Interviewer: A methionine sits on a strand of our target, a PilZ domain-containing protein from Pseudomonadota, in a site that mixes oily and charged side chains.

The target sequence is: MPSPERRQGTRKPLKYTAMLAHTAGHRLCTLRELSLSGAMLDVGWGALTHDAPVRLMVDLPVDSGVRGYTLSATVARVTTSGTALRFADLDAETLLALSQFLRTH

The starting minibinder is: NMEEEAERLIREALRAFDEDPSEEAVDRILMRFLRRVQRLILRRRAAREAEEEEEDYERREQQEEEDENFQERAFERLVRLIRRRRRARQ

This is the structural model for those sequences.
Amino acid sequence: MPSPERRQGTRKPLKYTAMLAHTAGHRLCTLRELSLSGAMLDVGWGALTHDAPVRLMVDLPVDSGVRGYTLSATVARVTTSGTALRFADLDAETLLALSQFLRTH
Amino acid sequence: NMEEEAERLIREALRAFDEDPSEEAVDRILMRFLRRVQRLILRRRAAREAEEEEEDYERREQQEEEDENFQERAFERLVRLIRRRRRARQ
């Protein structure tokens, strides 16, 4: 099966703190899953709706320590168990940092 | 103790907000605050582990939950204070 990928070595279960920025405000959230294309957050925020633009702000470990990244995204799904985000327009540095993080965590 | 540390960090964040109240700066201020609170939590955990004998998994999960609640309360407090301060400037 050449689509190994589906699973994604690209998805990791997490308990990682991040901040979600939206026009309605800023909220602390927990990353439950992270991949190169999106994230699952442990937050049921009533102001978030499908397709809403958000910024996910998170520190990721890199070779020189910890570095902050802002991940532009849209809300893909809001459920009672969490919120799914779809990333958009991530630059190469961010994709590299995510890739390295996902391979080691 | 942890509450006193959080209040100090909140005061520092509010001073940073007063120096640059732009929306872009608020993102940076909040992320810096979160990093510093995380460092406090990690120092507390290390100190506790040094004092306590090996405990079971249940104790560690309880500590993690307490830390998450502390972090959430401190973060929400700072967000409310920034919002109030922004309104006062208008």
């Amino acid at each position: 099966m050449p689509s190994p990928e589906r699973r994604q070595g690209t998805r990791k279960p997490l308990k990682y703190t991040a901040m979600l920025a939206h026009t309605a405000g800023h909220r602390l959230c927990t990353l439950r899953e992270l991949s190169l294309s999106g994230a699952m957050l442990d937050v049921g925020w009533g102001a978030l709706t499908h397709d809403a633009p958000v910024r996910l702000m998170v520190d990721l470990p890199v070779d020189s320590g910890v570095r902050g990244y802002t991940l532009s995204a849209t809300v893909a799904r809001v459920t009672t168990s969490g919120t799914a985000l779809r990333f958009a327009d991530l630059d190469a540095e961010t994709l590299l940092a995510l890739s390295q993080f996902l391979r080691t965590h | 103790n942890m509450e006193e540390e959080a209040e100090r960090l909140i005061r520092e964040a509010l001073r940073a907000f007063d120096e640059d109240p732009s929306e872009e700066a608020v993102d940076r201020i909040l992320m810096r605050f979160l990093r510093r609170v995380q460092r406090l939590i990690l120092r507390r955990r290390a100190a506790r582990e040094a004092e306590e004998e090996e405990e079971d998994y249940e104790r560690r999960e309880q500590q993690e939950e307490e830390d998450e609640n502390f972090q959430e309360r401190a973060f929400e407090r700072l967000v409310r204070l920034i919002r109030r301060r922004r309104r006062a400037r208008q």

How do they meet?

Designer: Binder Leu30 and Met31, on helix 2, and Phe75, on helix 3, gather around that methionine, target Met19. Binder Asp27, Arg35, Glu64 and Glu76 form salt bridges. All structures here, and all verdicts on whether binding improves, weakens or holds, are computed rather than measured.

Interviewer: Each trial alters the best binder so far, the incumbent. What about methionine in place of Leu34 and leucine in place of Arg35?

Designer: The pair is predicted to be damaging. Leu34 rests on target Leu28 and Arg35 pairs with target Asp59, whereas the variant cannot be placed reliably. Losing the charge pair may matter, but neither replacement is tested alone.

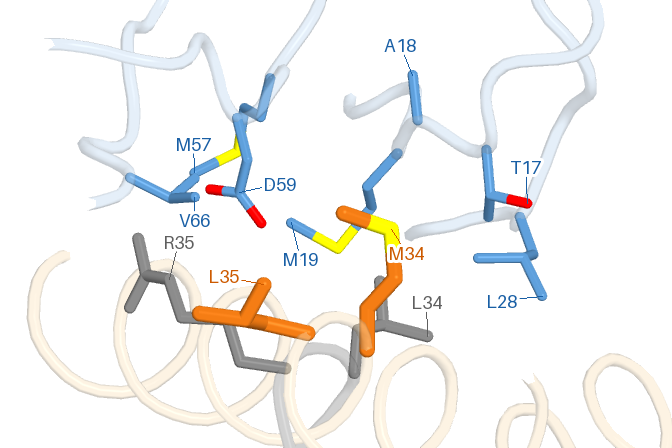
Methionine and leucine in place of Leu34 and Arg35, near target Leu28 and Asp59, with old side chains gray, new ones orange and target residues blue. Dashes in these pictures mark polar contacts in a single prediction; the text goes by what most predictions agree on, which may be fewer bonds.

Interviewer: And tyrosine in place of Asp27, isoleucine in place of Leu34 and leucine in place of Gln71?

Designer: Together they are predicted to be damaging. Asp27 hydrogen-bonds to target His26, pairs with target Arg55 and touches target Met57. Tyrosine cannot supply its charge, though with three replacements and no dependable model, the cause stays uncertain.

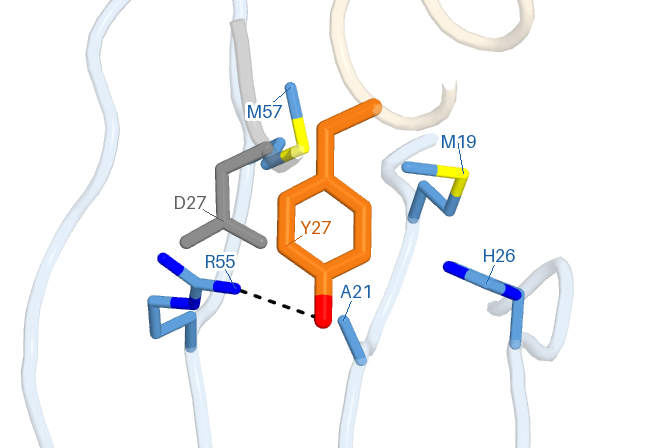
Tyrosine in place of Asp27, near target His26, Arg55 and Met57.

Interviewer: What does leucine in place of Gln71 do alone?

Designer: It is predicted to be advantageous, and joins the incumbent. Glutamine lies against target Leu28, while leucine also reaches target Leu14, plausibly a better match for two oily neighbours. Binder Gln38 and Ile41 now meet Leu14 too, and binder Leu34 meets target Thr17. The previous setback therefore probably involves position 27 or 34.

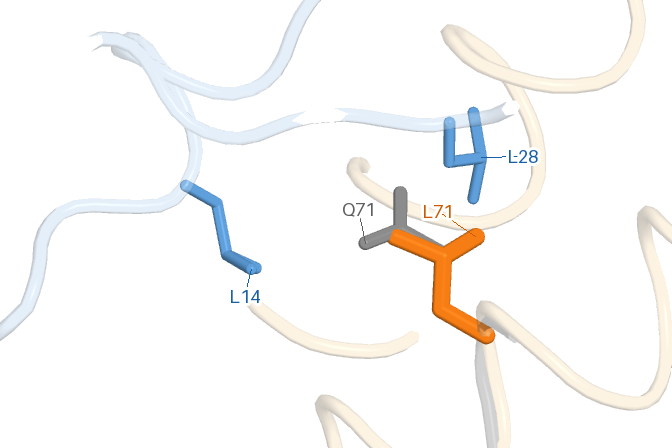
Leucine in place of Gln71, near target Leu14 and Leu28, with the old binder overlaid on the new pose.

Interviewer: Glutamate in place of Ala46, on helix 2?

Designer: That is predicted to be tolerated, but a tie leaves the incumbent unchanged. Neither side chain holds a contact with the target, and binder Gln38 stops leaning on target Leu14 at no evident cost.

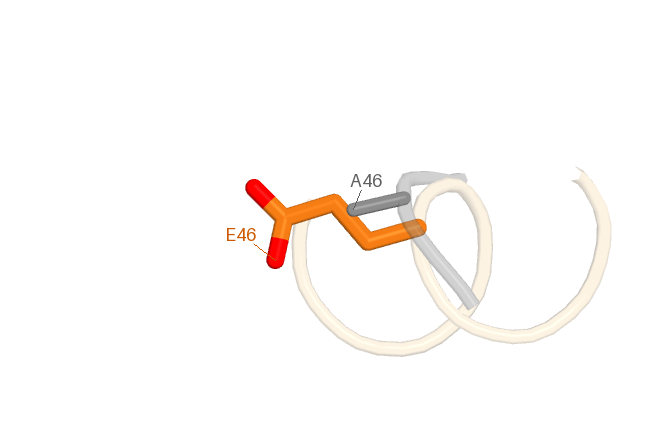
Glutamate in place of Ala46, with no target residue close enough to draw.

Interviewer: How about glutamate in place of Leu30 and leucine in place of Glu68?

Designer: This trial is predicted to be severely damaging. Leu30 covers target Met19 and His26, while Glu68 only grazes target Leu14. No trustworthy complex emerges. Putting a charge against methionine is a likely cause, although the two replacements cannot be separated.

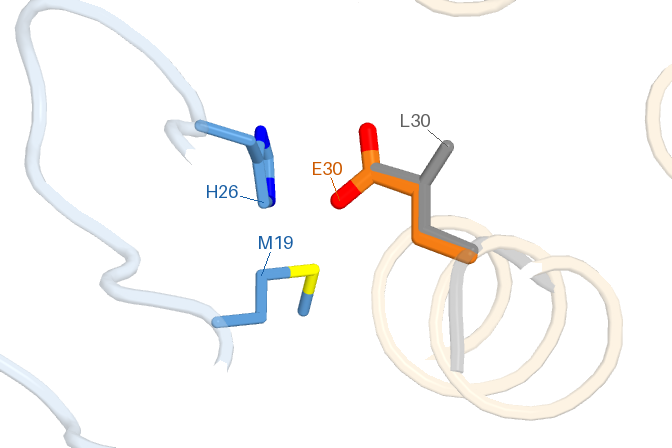
Glutamate in place of Leu30, near target Met19 and His26, with the variant overlaid on the earlier pose.

Interviewer: And histidine in place of Asp27?

Designer: By itself, it is predicted to be very damaging, and the binder's placement becomes uncertain. Like tyrosine, histidine is bulkier than aspartate and lacks its negative charge, suggesting that a small acid suits the spot between target His26 and Arg55.

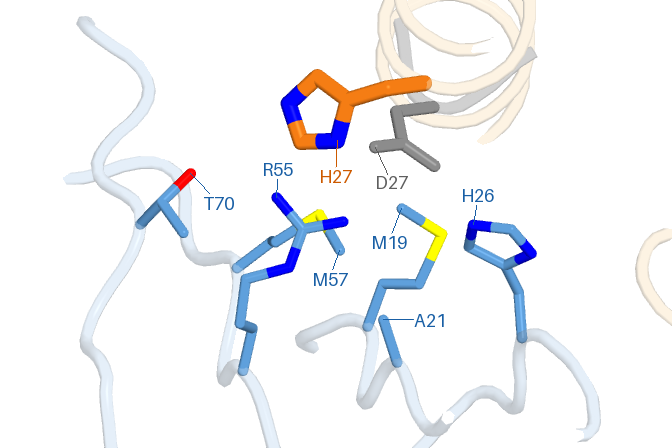
Histidine in place of Asp27, near target His26, Arg55 and Met57.

Interviewer: What comes of lysine in place of Gln38 and threonine in place of Glu68?

Designer: The combination is predicted to be advantageous, so both carry forward. Position 38 trades a hydrogen bond to the backbone of target Leu14 for bonds to the backbone and side chain of target Thr17. Thr68 nestles against target Lys12 and bonds to its backbone, where glutamate made little contact. Among other shifts, binder Glu64 gains a bond to the backbone of Leu14, while binder Leu34 leaves Thr17. Either replacement could account for the gain.

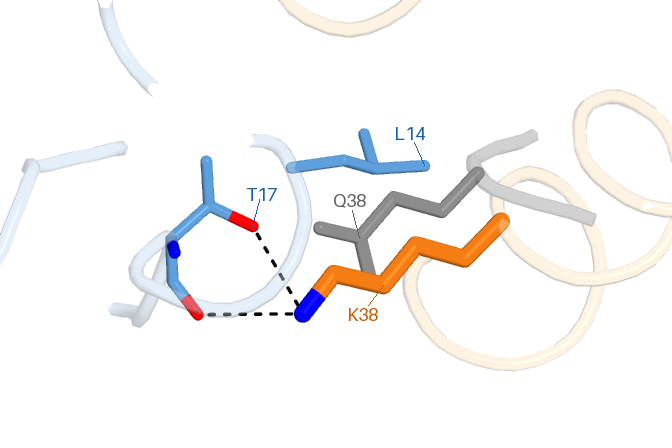
Lysine in place of Gln38, near target Leu14 and Thr17.

Interviewer: Suppose we have glutamate in place of Thr68 and glutamine in place of Leu71?

Designer: Restoring those starting residues is predicted to be highly damaging. Thr68's hold on target Lys12 disappears, and Gln71 merely brushes target Leu28. Binder Lys38 also loses target Thr17, and binder Ile41 loses target Leu14, so helix 3 may help seat helix 2.

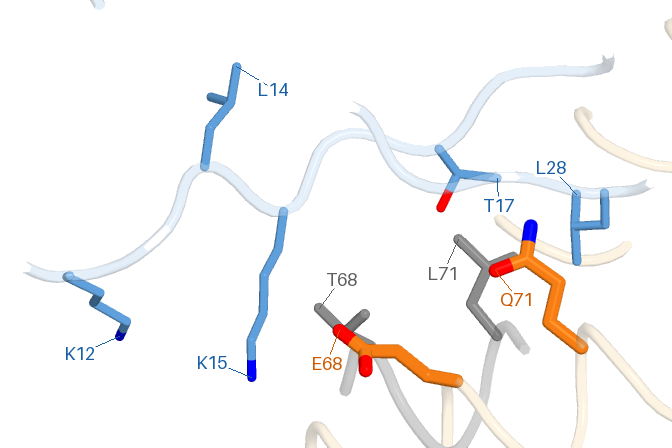
Glutamate and glutamine in place of Thr68 and Leu71, near target Lys12, Lys15, Thr17 and Leu28.

Interviewer: Asparagine in place of Met31?

Designer: It is predicted to be severely damaging. Met31 spans target Met19, Met57 and Val58, and the variant has no convincing bound arrangement. A short, polar amide presumably cannot cover that hydrophobic patch.

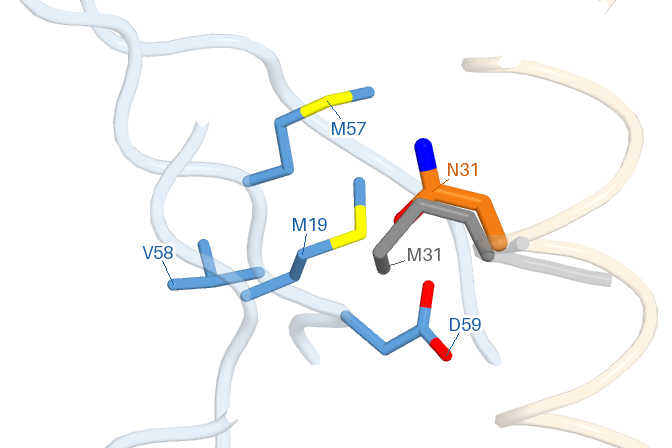
Asparagine in place of Met31, near target Met19, Met57 and Val58, with the variant overlaid on the earlier pose.

Interviewer: What about glutamate in place of Arg83, on helix 3?

Designer: This replacement is predicted to be advantageous and is kept. Arginine skims target Ala24 and Gly25, and glutamate skims only Ala24. The contacts do not explain the gain.

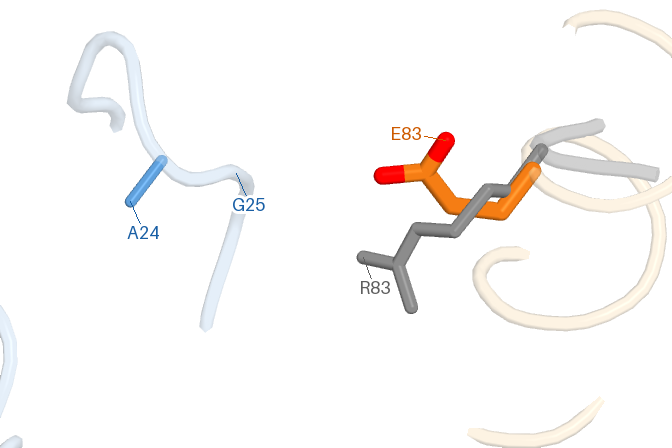
Glutamate in place of Arg83, near target Ala24 and Gly25.

Interviewer: And arginine in place of Lys38, glutamine in place of Arg45 and aspartate in place of Thr68?

Designer: The set is predicted to be very damaging. The hydrogen bonds to target Thr17 and Lys12 vanish, as does Arg45's faint touch on target Leu14. Binder Glu72 also loses a salt bridge it has formed with Lys12. Blame cannot be divided, but keeping a positive charge at 38 does not preserve the network here.

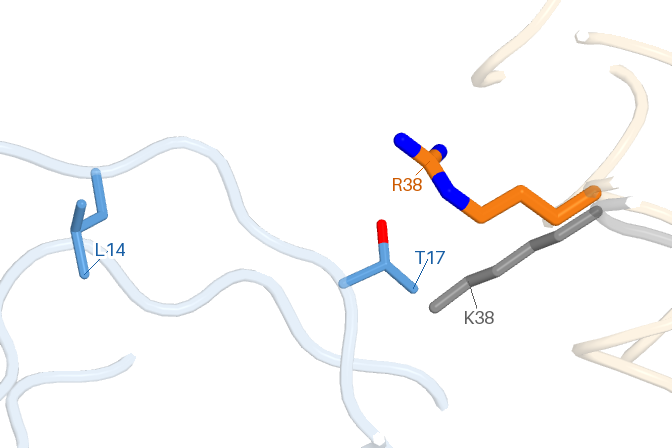
Arginine in place of Lys38, near target Leu14 and Thr17.

Interviewer: How does leucine in place of Phe75 fare?

Designer: It is predicted to be highly damaging. The ring lies across target Met19, His26, Arg27 and Leu28, whereas leucine reaches only Met19 and Leu28. Binder Glu72 again loses its bridge to target Lys12. The position seems to need breadth as well as oiliness.

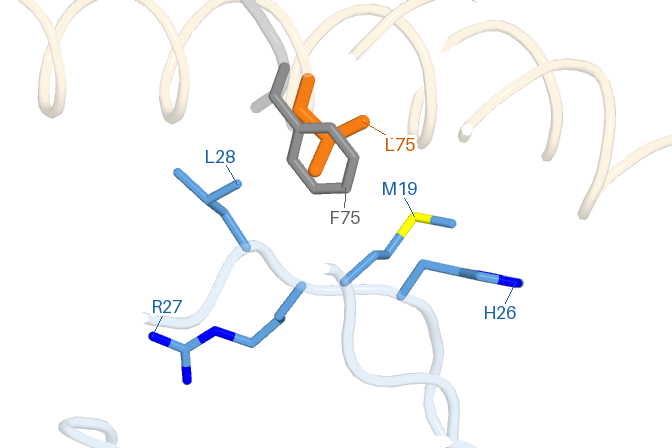
Leucine in place of Phe75, near target Met19, His26, Arg27 and Leu28.

Interviewer: Aspartate in place of Glu5?

Designer: The shorter acid is predicted to be tolerated, and the incumbent stays. This helix 1 position has no lasting contact with the target in either form.

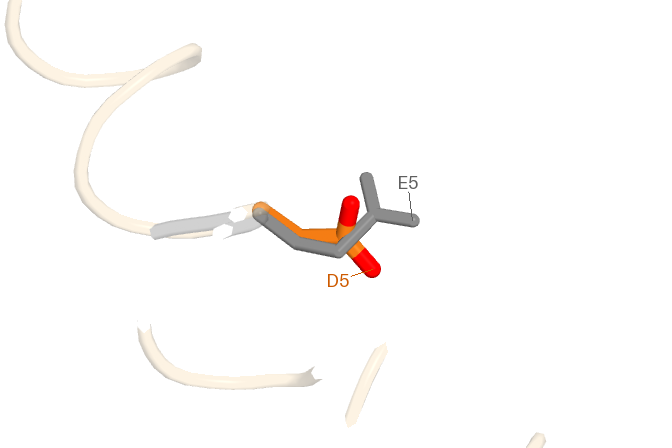
Aspartate in place of Glu5, with no target residue close enough to draw.

Interviewer: What about glutamine in place of Glu72?

Designer: That too is predicted to be tolerated, without being adopted. The salt bridge to target Lys12 goes, but the similarly shaped glutamine still rests on target Leu28. The bridge thus appears dispensable, and is unlikely to explain the earlier setbacks in which it broke.

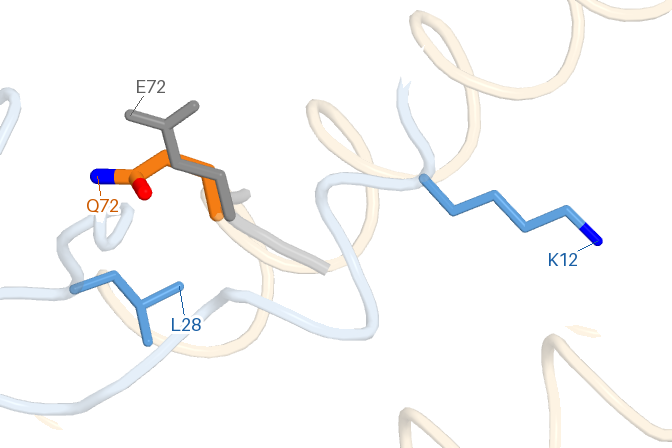
Glutamine in place of Glu72, near target Lys12 and Leu28.

Interviewer: And glycine in place of Glu54, leucine in place of Glu55 and glutamate in place of Tyr57?

Designer: As a group they are predicted to be advantageous, and all enter the incumbent. Positions 54 and 55 lie in a loop and 57 on helix 3, and none engages the target steadily before or after. Binder Asn69 gains a hydrogen bond to target Lys12. An indirect shift of helix 3 is conceivable, but the cause is unclear.

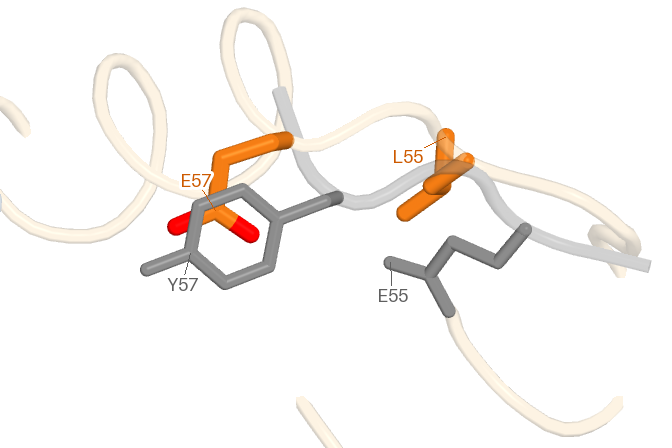
Leucine and glutamate in place of Glu55 and Tyr57, with no target residue close enough to draw.

Interviewer: Threonine in place of Val26, on helix 2?

Designer: It is predicted to be tolerated, so valine remains. These similarly sized side chains both just graze target His26. Binder Asn69 loses its new bond without apparent penalty, which argues against that bond explaining the previous gain.

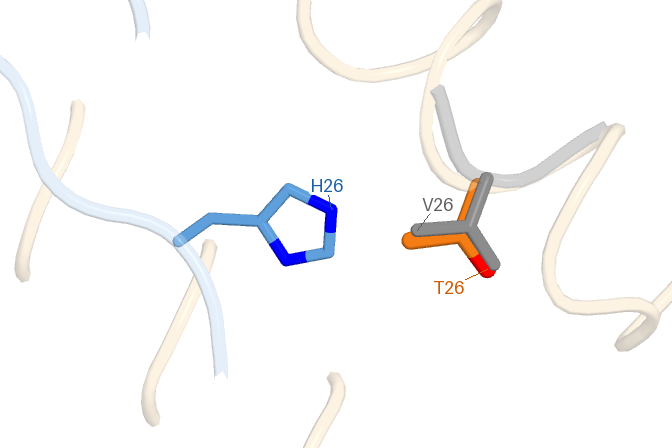
Threonine in place of Val26, near target His26.

Interviewer: What happens with leucine in place of Met31 and arginine in place of Glu61?

Designer: That pairing is predicted to be severely damaging. Leucine keeps target Met57 and touches target Gly68, but gives up target Met19 and Val58. Position 61, on helix 3, has no persistent contact either way. Branched leucine may lack methionine's reach, consistent with the asparagine result, though the charge reversal could contribute.

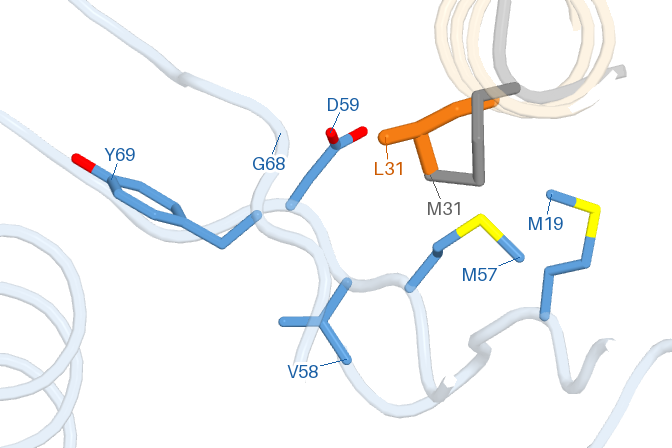
Leucine in place of Met31, near target Met19, Met57, Val58 and Gly68.

Interviewer: Leucine in place of Ile41?

Designer: The swap is predicted to be tolerated and is not retained. Both isomers sit against target Leu14, so the exact branching seems unimportant at this helix 2 position.

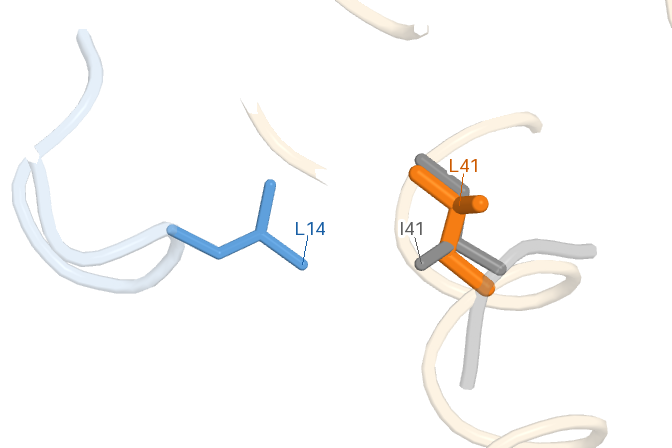
Leucine in place of Ile41, near target Leu14.

Interviewer: And asparagine in place of Phe75?

Designer: It is predicted to be damaging. Asparagine makes only glancing contact with target Met19 and Leu28, and binder Leu30 and Met31 both come away from Met19. As with leucine, a smaller side chain apparently cannot stand in for the ring.

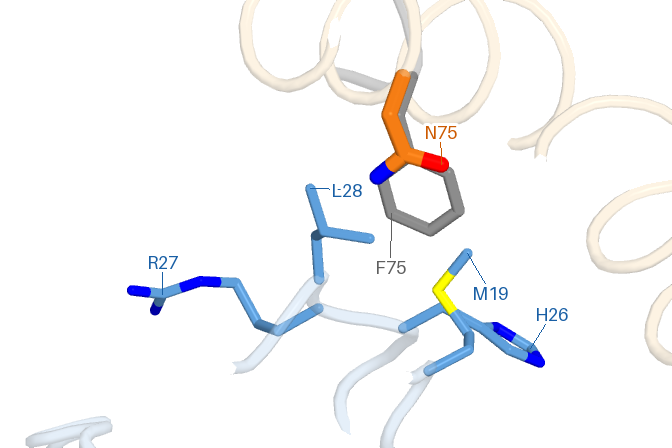
Asparagine in place of Phe75, near target Met19, His26, Arg27 and Leu28.

Interviewer: Which design comes out best overall?

Designer: The incumbent carrying Lys38, Gly54, Leu55, Glu57, Thr68, Leu71 and Glu83. It is predicted to bind far better than the starting design, and its interface is modelled with confidence.

Its sequence is: NMEEEAERLIREALRAFDEDPSEEAVDRILMRFLRRVKRLILRRRAAREAEEEGLDEERREQQEEEDTNFLERAFERLVRLIERRRRARQ

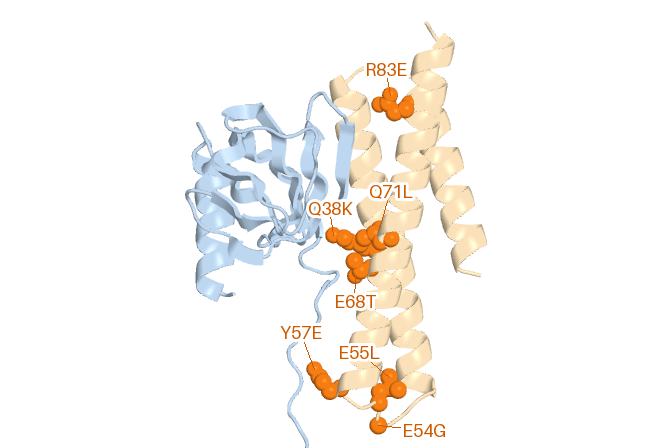
The whole final complex, with the target pale blue, the binder pale orange and side chains that differ from the start as orange spheres.

Interviewer: So what does this target want from a binder?

Designer: The predictions favor a hydrophobic cluster around target Met19, built from binder Leu30 and Leu34, a long, flexible Met31 and a broad aromatic Phe75. Beside it, they favor a small acid at binder position 27, facing target His26 and Arg55. Leucine at 71 suits target Leu28, and either isoleucine or leucine at 41 suits target Leu14. Binder Lys38 and Thr68, favored as a pair, add hydrogen bonds to target Thr17 and Lys12, while binder Arg35 keeps its salt bridge with target Asp59.

They disfavor bulky rings at 27, smaller side chains at 75 and a short polar one at 31. Combined replacements also caution, less firmly, against a charge at 30, leucine at 31 and an acid at 68. The charge at 72 appears optional, and binder positions 5, 26 and 46 accept the replacements tried.